Changing a Nanobody Against a RidA Family Protein, Variant by Variant

The target is a RidA family protein from an unclassified Pseudonocardia, and the binder is a nanobody.

Target sequence: MERISVNPVTWSQPMGFDQAVVVSGAGRTVYCSGQTAMSADGAPLHDGDLPAQLATSLDNLEGVLVAAGTGLAGLVRLTVYATDVDALLEHYGVLAARLGAAGVAPATTVLGVTRLAVPGQLVELEGTAAM
Starting nanobody: QVQLQESGGGLVQAGGSLRLSCAASGNTSNIIYVGWYRQAPGKEREFVAGIFVLMKAYADSVKGRFTISRDNAKNTVYLQMNSLKPEDTAVYYCAAQGQNGEDDYWGQGTQVTVSS

Computed backbone of the complex, before any changes:
């Protein structure tokens, strides 16, 4: 598999994401369901605590990717849904540190939503990986 | 056109602090990213810190010591530099990039010298 970072503008690279990612010769593609700060039993965690919810959502996303035979390093696309975008951007370092440690810069979108499906959840991560 | 002007550089002893300013003027409405870069003599220019909206990024060598911030009312981005080390000695440049794929805009640079 070949992975090419595409950045006709470069401002996103210090922020830990590429403008686009081109994938060629991938044998498998993983499309993840949205991940929030849910326990294995389906209980919502860290009510009111956005950075903890973001970290737990990343743990859950990583867990799904590992179960699918890859990891955070396989991410090519990430969408971040937040109920308060300004608060999410202030805590973006949690996301950037985890992706940086995995050596990956997925094509990333951050956007606001009125609410998430589970009451009390503040952030949701939707990932796509290739391998 | 956008003009960027750095200020706040100078001579400081190791362990000291400086605050750099990057004031933007001209047609600033298209500026989405502002970054600080530095270049020591005989070395390539390197990334120091950047800000996009509220997202902030730092080079590993400055994390925990430097803080980037923005004052939108003044069209100014700041770099607070604490716990300075001699290896932080460089010319510091601010740079901005517009939304429309325009070329990067660069300031003239401000010298920071950290003595031991």
């Amino acid at each position: 598999m070949e992975r090419i970072s595409v950045n006709p503008v470069t401002w996103s690279q210090p922020m830990g994401f590429d403008q686009a990612v081109v994938v060629s010769g991938a044998g498998r593609t993983v499309y993840c369901s949205g991940q929030t700060a849910m326990s294995a039993d389906g209980a919502p965690l860290h009510d009111g605590d956005l950075p903890a919810q973001l970290a737990t959502s990343l743990d859950n996303l990583e867990g799904v990717l590992v179960a699918a035979g890859t990891g955070l390093a396989g991410l090519v696309r990430l969408t971040v849904y937040a109920t308060d975008v300004d608060a999410l951007l202030e805590h973006y370092g949690v996301l950037a540190a985890r992706l940086g440690a995995a050596g990956v810069a997925p094509a990333t979108t951050v956007l606001g939503v009125t609410r998430l499906a589970v009451p009390g959840q503040l952030v949701e991560l939707e990932g796509t990986a290739a391998m | 056109q956008v003009q960027l002007q750095e200020s706040g550089g100078g001579l400081v002893q190791a362990g000291g602090s400086l605050r750099l300013s990057c004031a933007a003027s001209g047609n600033t409405s298209n500026i989405i990213y502002v970054g600080w870069y530095r270049q020591a003599p005989g070395k390539e220019r390197e990334f120091v810190a950047g800000i996009f909206v509220l997202m902030k990024a730092y080079a590993d060598s400055v994390k925990g010591r430097f803080t980037i911030s923005r004052d939108n009312a003044k069209n100014t981005v700041y770099l607070q530099m604490n716990s300075l080390k001699p290896e932080d000695t460089a010319v510091y440049y601010c740079a901005a990039q517009g939304q429309n794929g325009e070329d990067d805009y660069w300031g003239q640079g401000t010298q920071v010298t950290v003595s031991s």

Residues are numbered sequentially along each chain as shown. Every structure and every outcome here was computed by a structure prediction model; no assay measured any binding.

The modelled site on the target joins a loop, with Pro8, Val9, Thr10 and Trp11, to helical residues Pro14, Met15, Asp86, Leu89, Glu90 and Tyr92. Most of it is nonpolar, but Asp86 and Glu90 are acidic. In the starting nanobody, Ile32 and Tyr33 of CDR1 packed on Trp11, and Tyr33 also reached Met15. From CDR2, Phe52, Val53, Leu54, Met55 and Ala57 covered the helical side. In CDR3, the Gln97 side chain hydrogen-bonded to the backbone of Thr10 and Trp11. Framework residue Phe47 packed on Pro14. Each variant below was built from the working design, meaning the best design so far, and compared with it.

Variant 1. Two CDR3 edits were made: glutamate in place of Gln97 and tryptophan in place of Gln99. The predicted binding call for the pair against the target was a loss, so the working design stayed as it was. Gln97 had been hydrogen-bonded to the target's loop backbone, while Gln99 had no steady contact. The model gave no reliable placement for either new side chain. Glutamate is close to glutamine in size but negatively charged, which may suit this spot poorly. The pair does not show which edit did the harm.

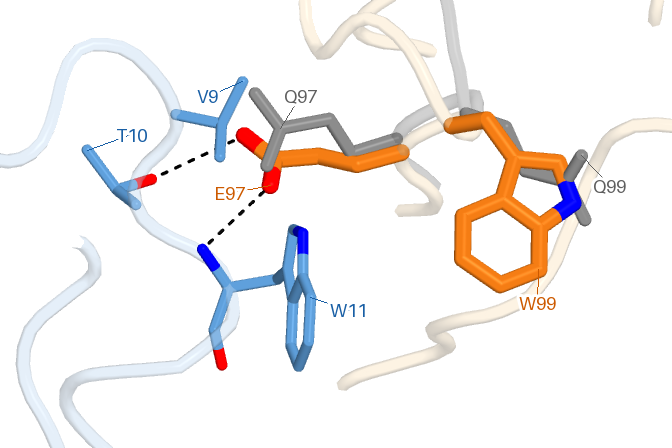
Glutamate in place of Gln97 and tryptophan in place of Gln99, with the old side chains in gray, the new ones in orange and the target's Val9, Thr10 and Trp11 in blue. Only one of the repeated predictions is pictured each time, with dashes for its possible hydrogen bonds; the text counts only contacts that most of the models share.

Variant 2. Threonine replaced Ile32, phenylalanine replaced Tyr33, and tyrosine replaced Gly50. Predicted change in binding for the three together: a decrease. None was kept. Ile32 and Tyr33 had both packed on the target's Trp11, and Gly50, in CDR2, had only grazed Met15. The modelled interface could not be trusted after the edits, so no new contacts can be read. Threonine is smaller and more polar than isoleucine, and so may cover Trp11 less well, but the blame cannot be divided.

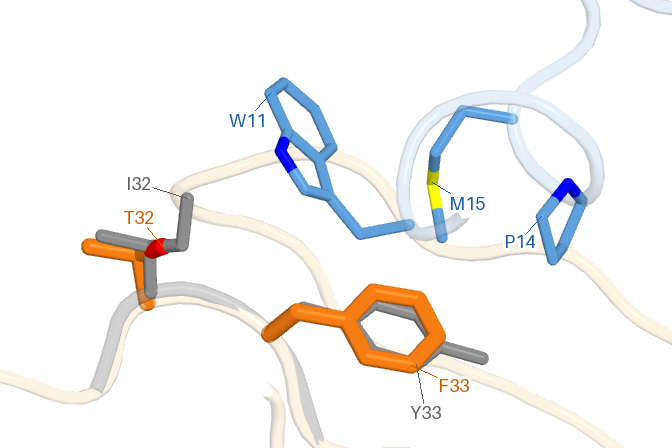
Threonine in place of Ile32 and phenylalanine in place of Tyr33, laid onto the earlier design's pose near the target's Trp11, Pro14 and Met15.

Variant 3. Valine replaced Tyr33, proline replaced Leu54, and asparagine replaced Gly101. Applied to this binder, the set was predicted to be detrimental to binding the target, and the working design did not change. Tyr33 had packed on Trp11 and Met15, Leu54 on Asp86, Leu89 and Glu90, and Gly101 had come only faintly near Val9. No dependable pose was predicted for the new residues. Losing the aromatic ring at position 33 may have contributed, though the other two edits are equally open to suspicion.

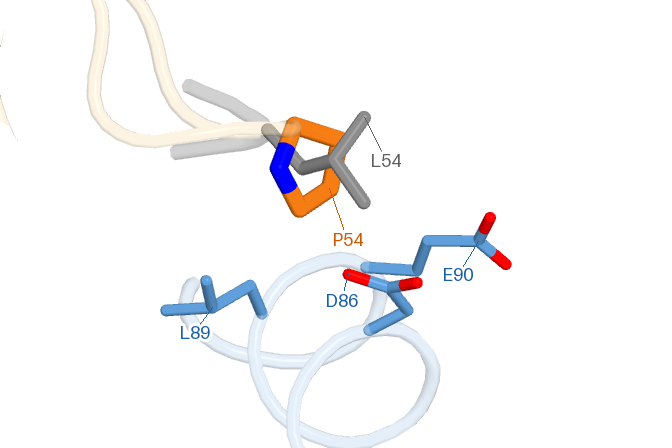
Proline in place of Leu54, beside the target's Asp86, Leu89 and Glu90.

Variant 4. Phenylalanine replaced Tyr33, tryptophan replaced Gln99, and proline replaced Gly101. With these edits, interaction with the target was predicted to be favoured, and all three entered the working design. Phe33 kept the packing on Trp11 and Met15 that Tyr33 had made. Trp99 packed on Trp11, where Gln99 had touched nothing steadily, and Pro101 packed on Pro8 and Val9, where glycine had offered little. The added nonpolar surface in CDR3 probably suits this loop, but the gain belongs to the set.

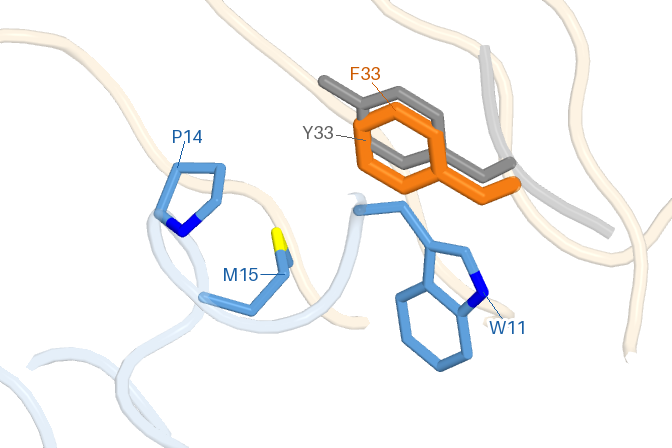
Phenylalanine in place of Tyr33, beside the target's Trp11, Pro14 and Met15.

Variant 5. Threonine replaced Phe52 in CDR2, and alanine replaced Asn100 in CDR3. Judged against the working design, the effect of the two edits on binding was predicted to be a large reduction, and neither was carried forward. Phe52 had packed on the target's Trp11; Asn100 had sat at the edge of contact with Val9. Their replacements had no trustworthy modelled position. A small, polar threonine probably cannot replace the aromatic surface of Phe52, although the alanine edit was not tested separately.

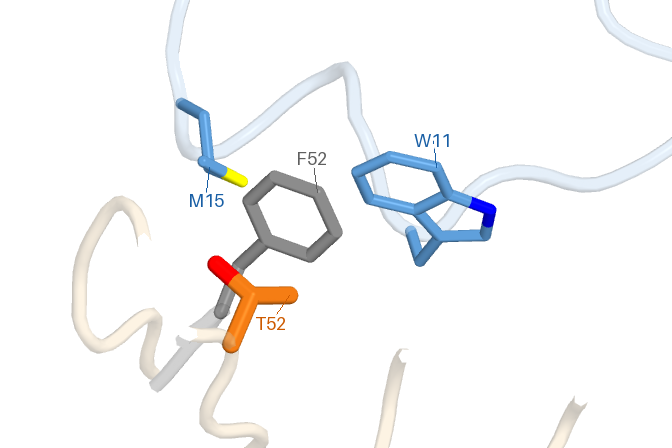
Threonine in place of Phe52, beside the target's Trp11 and Met15.

Variant 6. Threonine replaced Phe33, aspartate replaced Gly98, and phenylalanine replaced Trp99. The predicted binding call for this trio was a large loss, and the working design was retained. Phe33 had packed on Trp11 and Met15, Trp99 on Trp11, and Gly98 had lightly approached Val9 and Trp11. The model could not place the altered residues with confidence. Threonine removes the ring at position 33, a likely handicap beside Trp11, but the edits in CDR3 may matter as much.

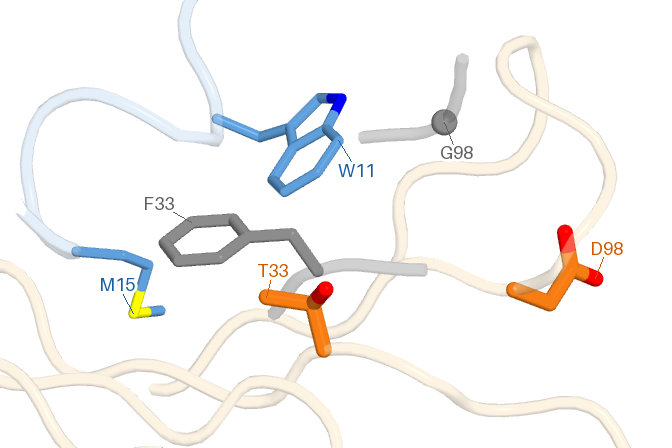
Threonine in place of Phe33 and aspartate in place of Gly98, near the target's Trp11 and Met15.

Variant 7. Phenylalanine replaced Leu54, and leucine replaced Pro101. Predicted change in binding for the pair: a large decrease. Both edits were dropped. Leu54 had packed on Asp86, Leu89 and Glu90, at the far side of the site from Pro101, which had packed on Pro8 and Val9. What the new side chains would touch remained unclear in the model. Phenylalanine's bulkier ring may be hard to fit at position 54, but leucine at 101 could also be responsible.

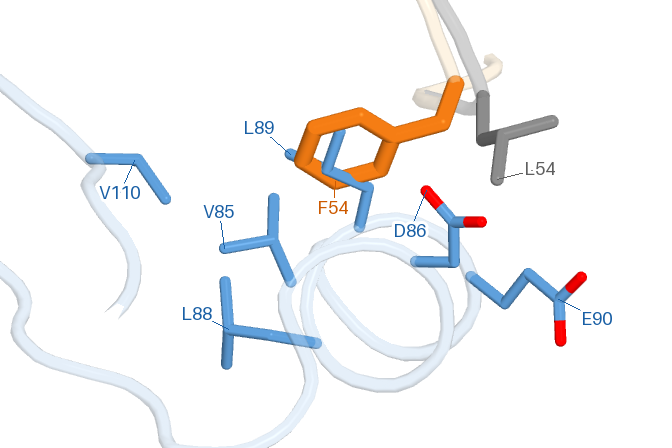
Phenylalanine in place of Leu54, laid onto the earlier design's pose among the target's Val85, Asp86, Leu88, Leu89, Glu90 and Val110.

Variant 8. Tyrosine in place of Met55, in CDR2, was the only edit. Applied to this binder, it was predicted to be strongly detrimental to binding the target, so Met55 stayed. That methionine had packed on Met15, Phe17, Leu89 and Tyr92. No settled position emerged for the tyrosine. Because the edit stood alone, the predicted loss belongs to it in this setting. The old contacts do not explain its size, since tyrosine can also pack on nonpolar neighbours.

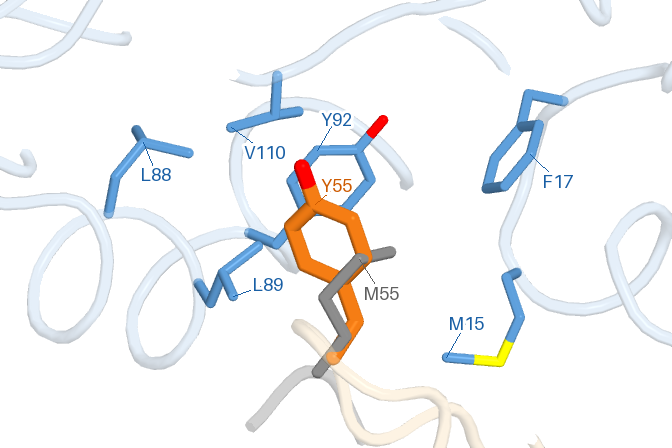
Tyrosine in place of Met55, laid onto the earlier design's pose among the target's Met15, Phe17, Leu88, Leu89, Tyr92 and Val110.

Variant 9. Tyrosine in place of Leu54 was again a single edit. With it, interaction with the target was predicted to be strongly disfavoured, and Leu54 remained in the working design. Leucine had packed on Leu89 and along the acidic residues Asp86 and Glu90. The tyrosine's contacts could not be modelled dependably. Here the predicted loss can be assigned to position 54 itself, and the bulk of an aromatic ring is a plausible cause.

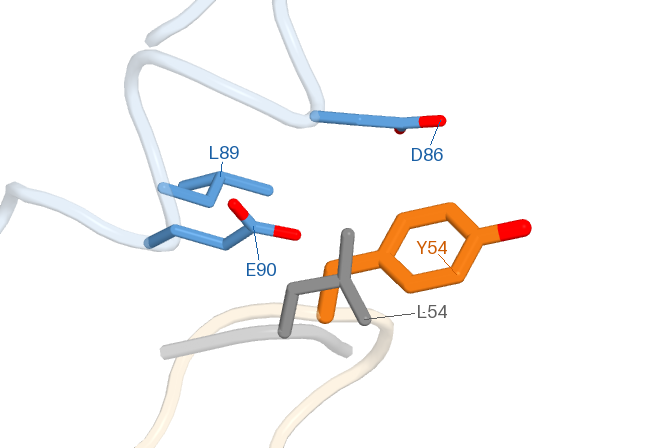
Tyrosine in place of Leu54, beside the target's Asp86, Leu89 and Glu90.

Variant 10. Tyrosine replaced Phe33, isoleucine replaced Leu54, and glutamate replaced Pro101. Judged against the working design, their combined effect on binding was predicted to be a large reduction, and none was adopted. Phe33 had packed on Trp11 and Met15, Leu54 on Asp86, Leu89 and Glu90, and Pro101 on Pro8 and Val9. The new arrangement was too uncertain to interpret. Glutamate would bring a charge to the nonpolar Pro8 and Val9, a likely mismatch, but the three effects cannot be separated.

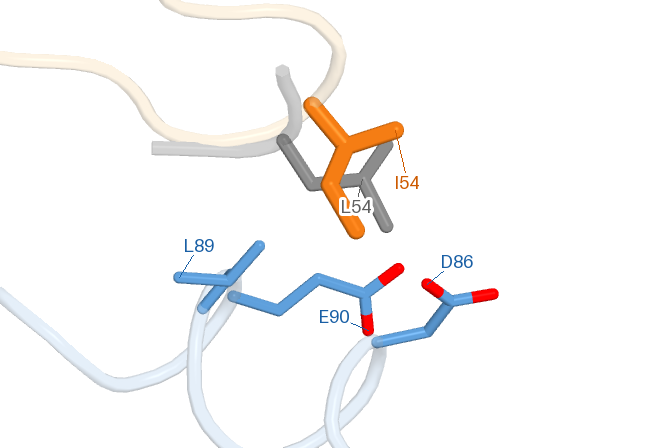
Isoleucine in place of Leu54, laid onto the earlier design's pose beside the target's Asp86, Leu89 and Glu90.

Variant 11. Isoleucine replaced Phe33, and tyrosine replaced Gln97. The predicted binding call for the two was a large loss, leaving the working design intact. Phe33 had packed on Trp11 and Met15. Gln97 had packed on Trp11 too, and its side chain had hydrogen-bonded to that residue's backbone. Neither replacement settled into a credible modelled contact. Isoleucine is nonpolar but has no ring, which may be what position 33 lacked, though the change at 97 clouds the point.

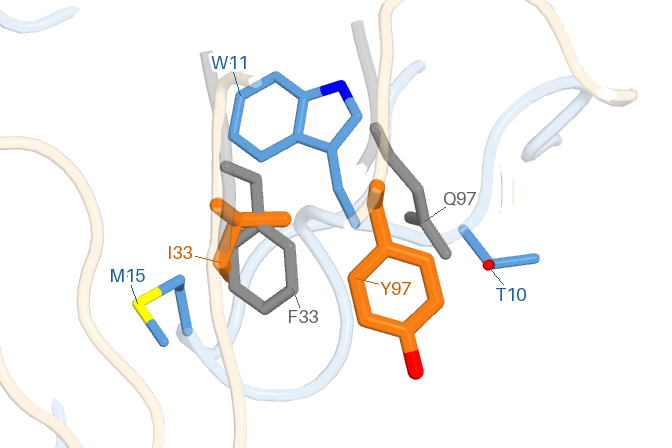
Isoleucine in place of Phe33 and tyrosine in place of Gln97, near the target's Thr10, Trp11 and Met15.

Variant 12. Valine replaced Ile32 in CDR1, and serine replaced Val53 in CDR2. Predicted change in binding for the pair: an increase. Both edits joined the working design. Val32 kept the packing on Trp11 that Ile32 had made, as another nonpolar side chain might. Ser53, however, had only a faint contact with Leu89, where Val53 had packed. The listed contacts therefore do not explain the gain, and it cannot be credited to either edit alone.

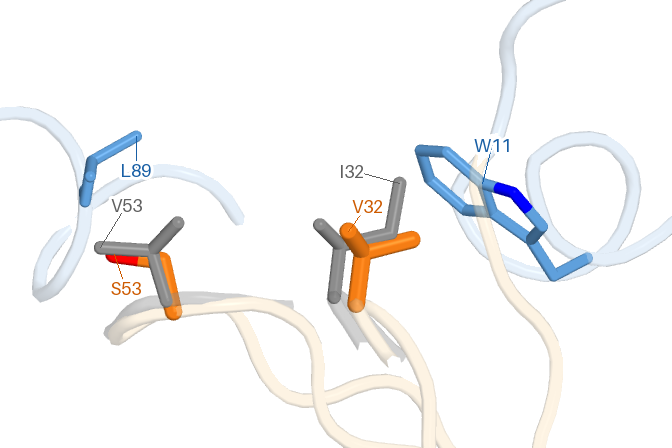
Valine in place of Ile32 and serine in place of Val53, near the target's Trp11 and Leu89.

Variant 13. Lysine in place of Leu54 was the sole edit. Applied to this binder, it was predicted to be beneficial for binding the target, and it was carried forward. Lys54 still packed on Asp86, Leu89 and Glu90, as leucine had, and neighbouring Met55 gained packing on Phe17. Lysine's positive charge probably suits the negative charges of Asp86 and Glu90 better than an uncharged leucine does. With nothing else altered, the predicted gain can be assigned to this edit.

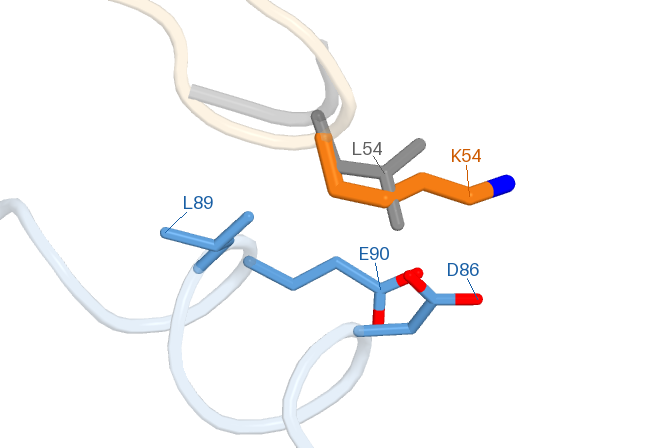
Lysine in place of Leu54, beside the target's Asp86, Leu89 and Glu90.

Variant 14. Aspartate replaced Gly50, valine replaced Lys54, and phenylalanine replaced Ala57, all in CDR2. With these edits, interaction with the target was predicted to be strongly disfavoured, and the working design kept its residues. Lys54 had packed on Asp86, Leu89 and Glu90, Ala57 on Met15, and Gly50 had only skimmed Met15. No firm contacts could be modelled for the replacements. Valine gives up the positive charge beside the two acids, a probable cost, but the other edits may share the blame.

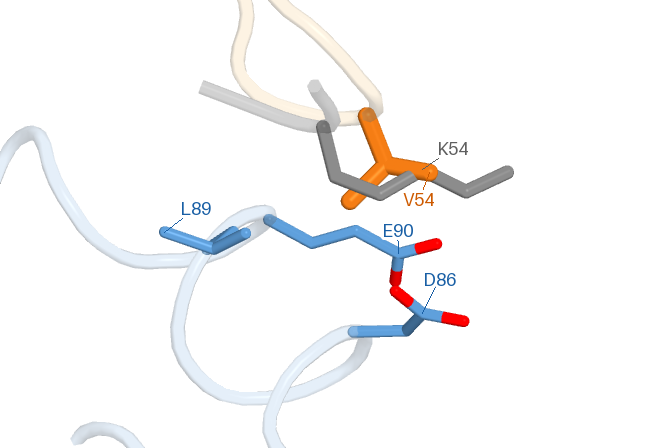
Valine in place of Lys54, beside the target's Asp86, Leu89 and Glu90.

Variant 15. Glycine in place of Asn30, in CDR1, was tested alone. Judged against the working design, its effect on binding was predicted to be neutral, so it was not carried forward. Neither asparagine nor glycine had a steady contact with the target, which fits the small effect. Elsewhere in the model, Lys54 no longer packed on Glu90, yet this brought no clear change in the prediction.

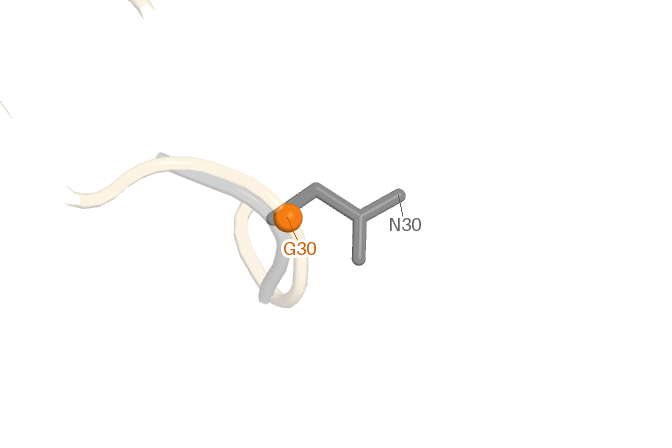
Glycine in place of Asn30, with no target residue close enough to be drawn.

Variant 16. Proline replaced Gly50, valine replaced Phe52, and phenylalanine replaced Ala57. The predicted binding call for the set was a large loss, and nothing was kept. Phe52 had packed on Trp11, Ala57 on Met15, and Gly50 had lain barely within reach of Met15. The altered loop had no reliable modelled pose. Valine is nonpolar, but it is smaller than phenylalanine and has no ring, so it may cover Trp11 poorly. The edits at 50 and 57 remain possible causes.

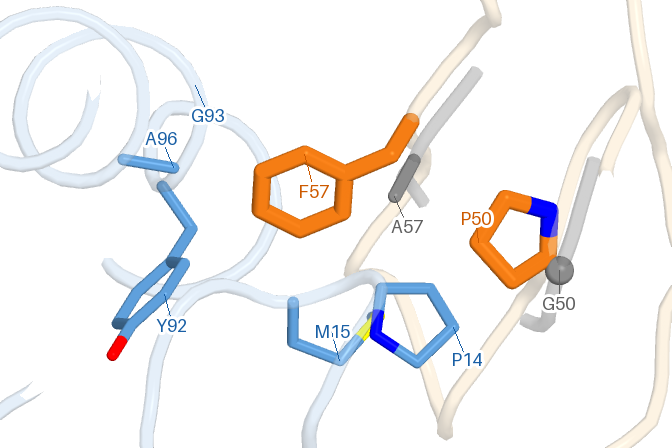
Phenylalanine in place of Ala57 and proline in place of Gly50, near the target's Pro14, Met15, Tyr92, Gly93 and Ala96.

Variant 17. Glycine replaced Asn30, asparagine replaced Val34, and tyrosine replaced Met55. Predicted change in binding for the three: an increase. All were carried forward. Positions 30 and 34 had no steady target contact before or after. Tyr55 packed on Met15, Leu89 and Tyr92, gave up Phe17, and gained a side-chain hydrogen bond to the backbone of Met15. That mix of packing and polar contact may help. Still, tyrosine at 55 had failed alone in variant 8, on a working design that differed at positions 32, 53 and 54, so the gain stays with the combination.

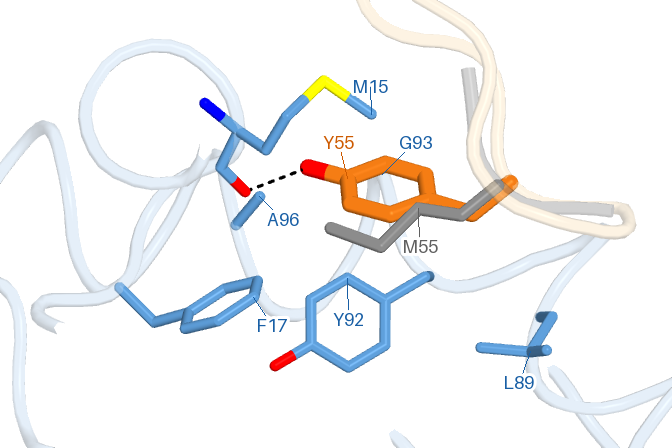
Tyrosine in place of Met55, among the target's Met15, Phe17, Leu89, Tyr92, Gly93 and Ala96.

Variant 18. Glutamate replaced Gln97, and serine replaced Asn100. Applied to this binder, the pair was predicted to be strongly detrimental to binding the target, and the working design was unchanged. Gln97 had packed on Trp11, and Asn100 had made slight contact with Val9. The model reached no confident arrangement for the new residues. As in variant 1, a negative charge at position 97 may be unwelcome, but serine at 100 prevents a clean verdict.

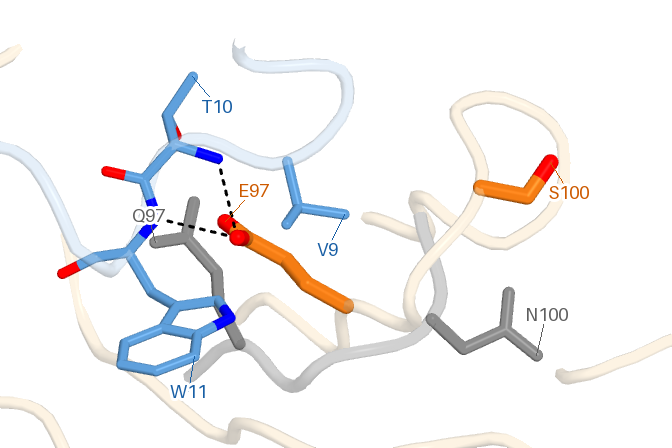
Glutamate in place of Gln97 and serine in place of Asn100, near the target's Val9, Thr10 and Trp11.

The overall best is the working design set by variant 17. Its binding is predicted to be far better than that of the starting nanobody, and its modelled interface is confident.

Final nanobody: QVQLQESGGGLVQAGGSLRLSCAASGNTSGIVFNGWYRQAPGKEREFVAGIFSKYKAYADSVKGRFTISRDNAKNTVYLQMNSLKPEDTAVYYCAAQGWNPEDDYWGQGTQVTVSS

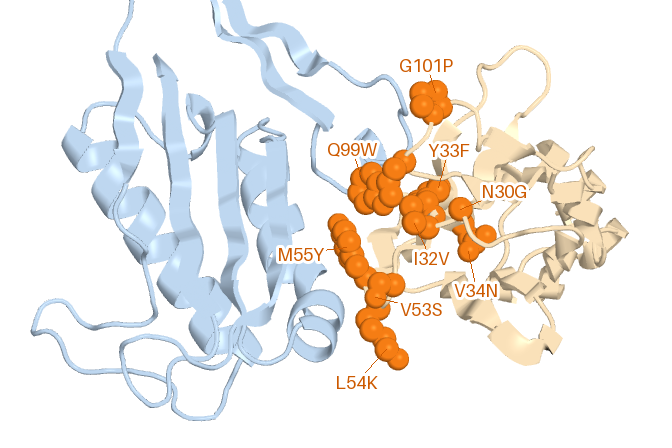
The whole final complex, with the target in pale blue, the nanobody in pale orange, and the side chains that differ from the start as orange spheres.

What this target wants from a binder, as far as the predictions favor it, is a nonpolar, largely aromatic surface around Trp11, with a positive charge beside the acidic helix. Val32, Phe33, Phe52, Gln97 and Trp99 all pack on Trp11 in the final model, and the backbone of Gly98 hydrogen-bonds to it. Position 33 favors an aromatic side chain: valine, threonine and isoleucine all fell in predicted losses, though always with other edits. Position 52 likewise favors phenylalanine over threonine or valine, with the same doubt. At 32, a nonpolar residue such as valine looks safer than threonine.

Position 54 gives the clearest lesson. Lysine alone brought a predicted gain beside Asp86 and Glu90, while tyrosine alone brought a large predicted loss. Phenylalanine, isoleucine, proline and valine also failed there, but in company. Position 55 needs a side chain that can pack on Met15, Leu89 and Tyr92; tyrosine appears to suit it only in the right surroundings.

In CDR3, proline at 101 fits against Pro8 and Val9, while leucine and glutamate there belonged to losing sets. Glutamine is the prudent choice at 97, since glutamate and tyrosine never appeared in a predicted gain. Small residues are best kept at 50 and 57, where every larger replacement came with a loss, again never alone. Asn30 matters little by itself. The edits to avoid first are a negative charge near the Trp11 loop, a ring at position 54, and the loss of aromatic cover at 33 or 52.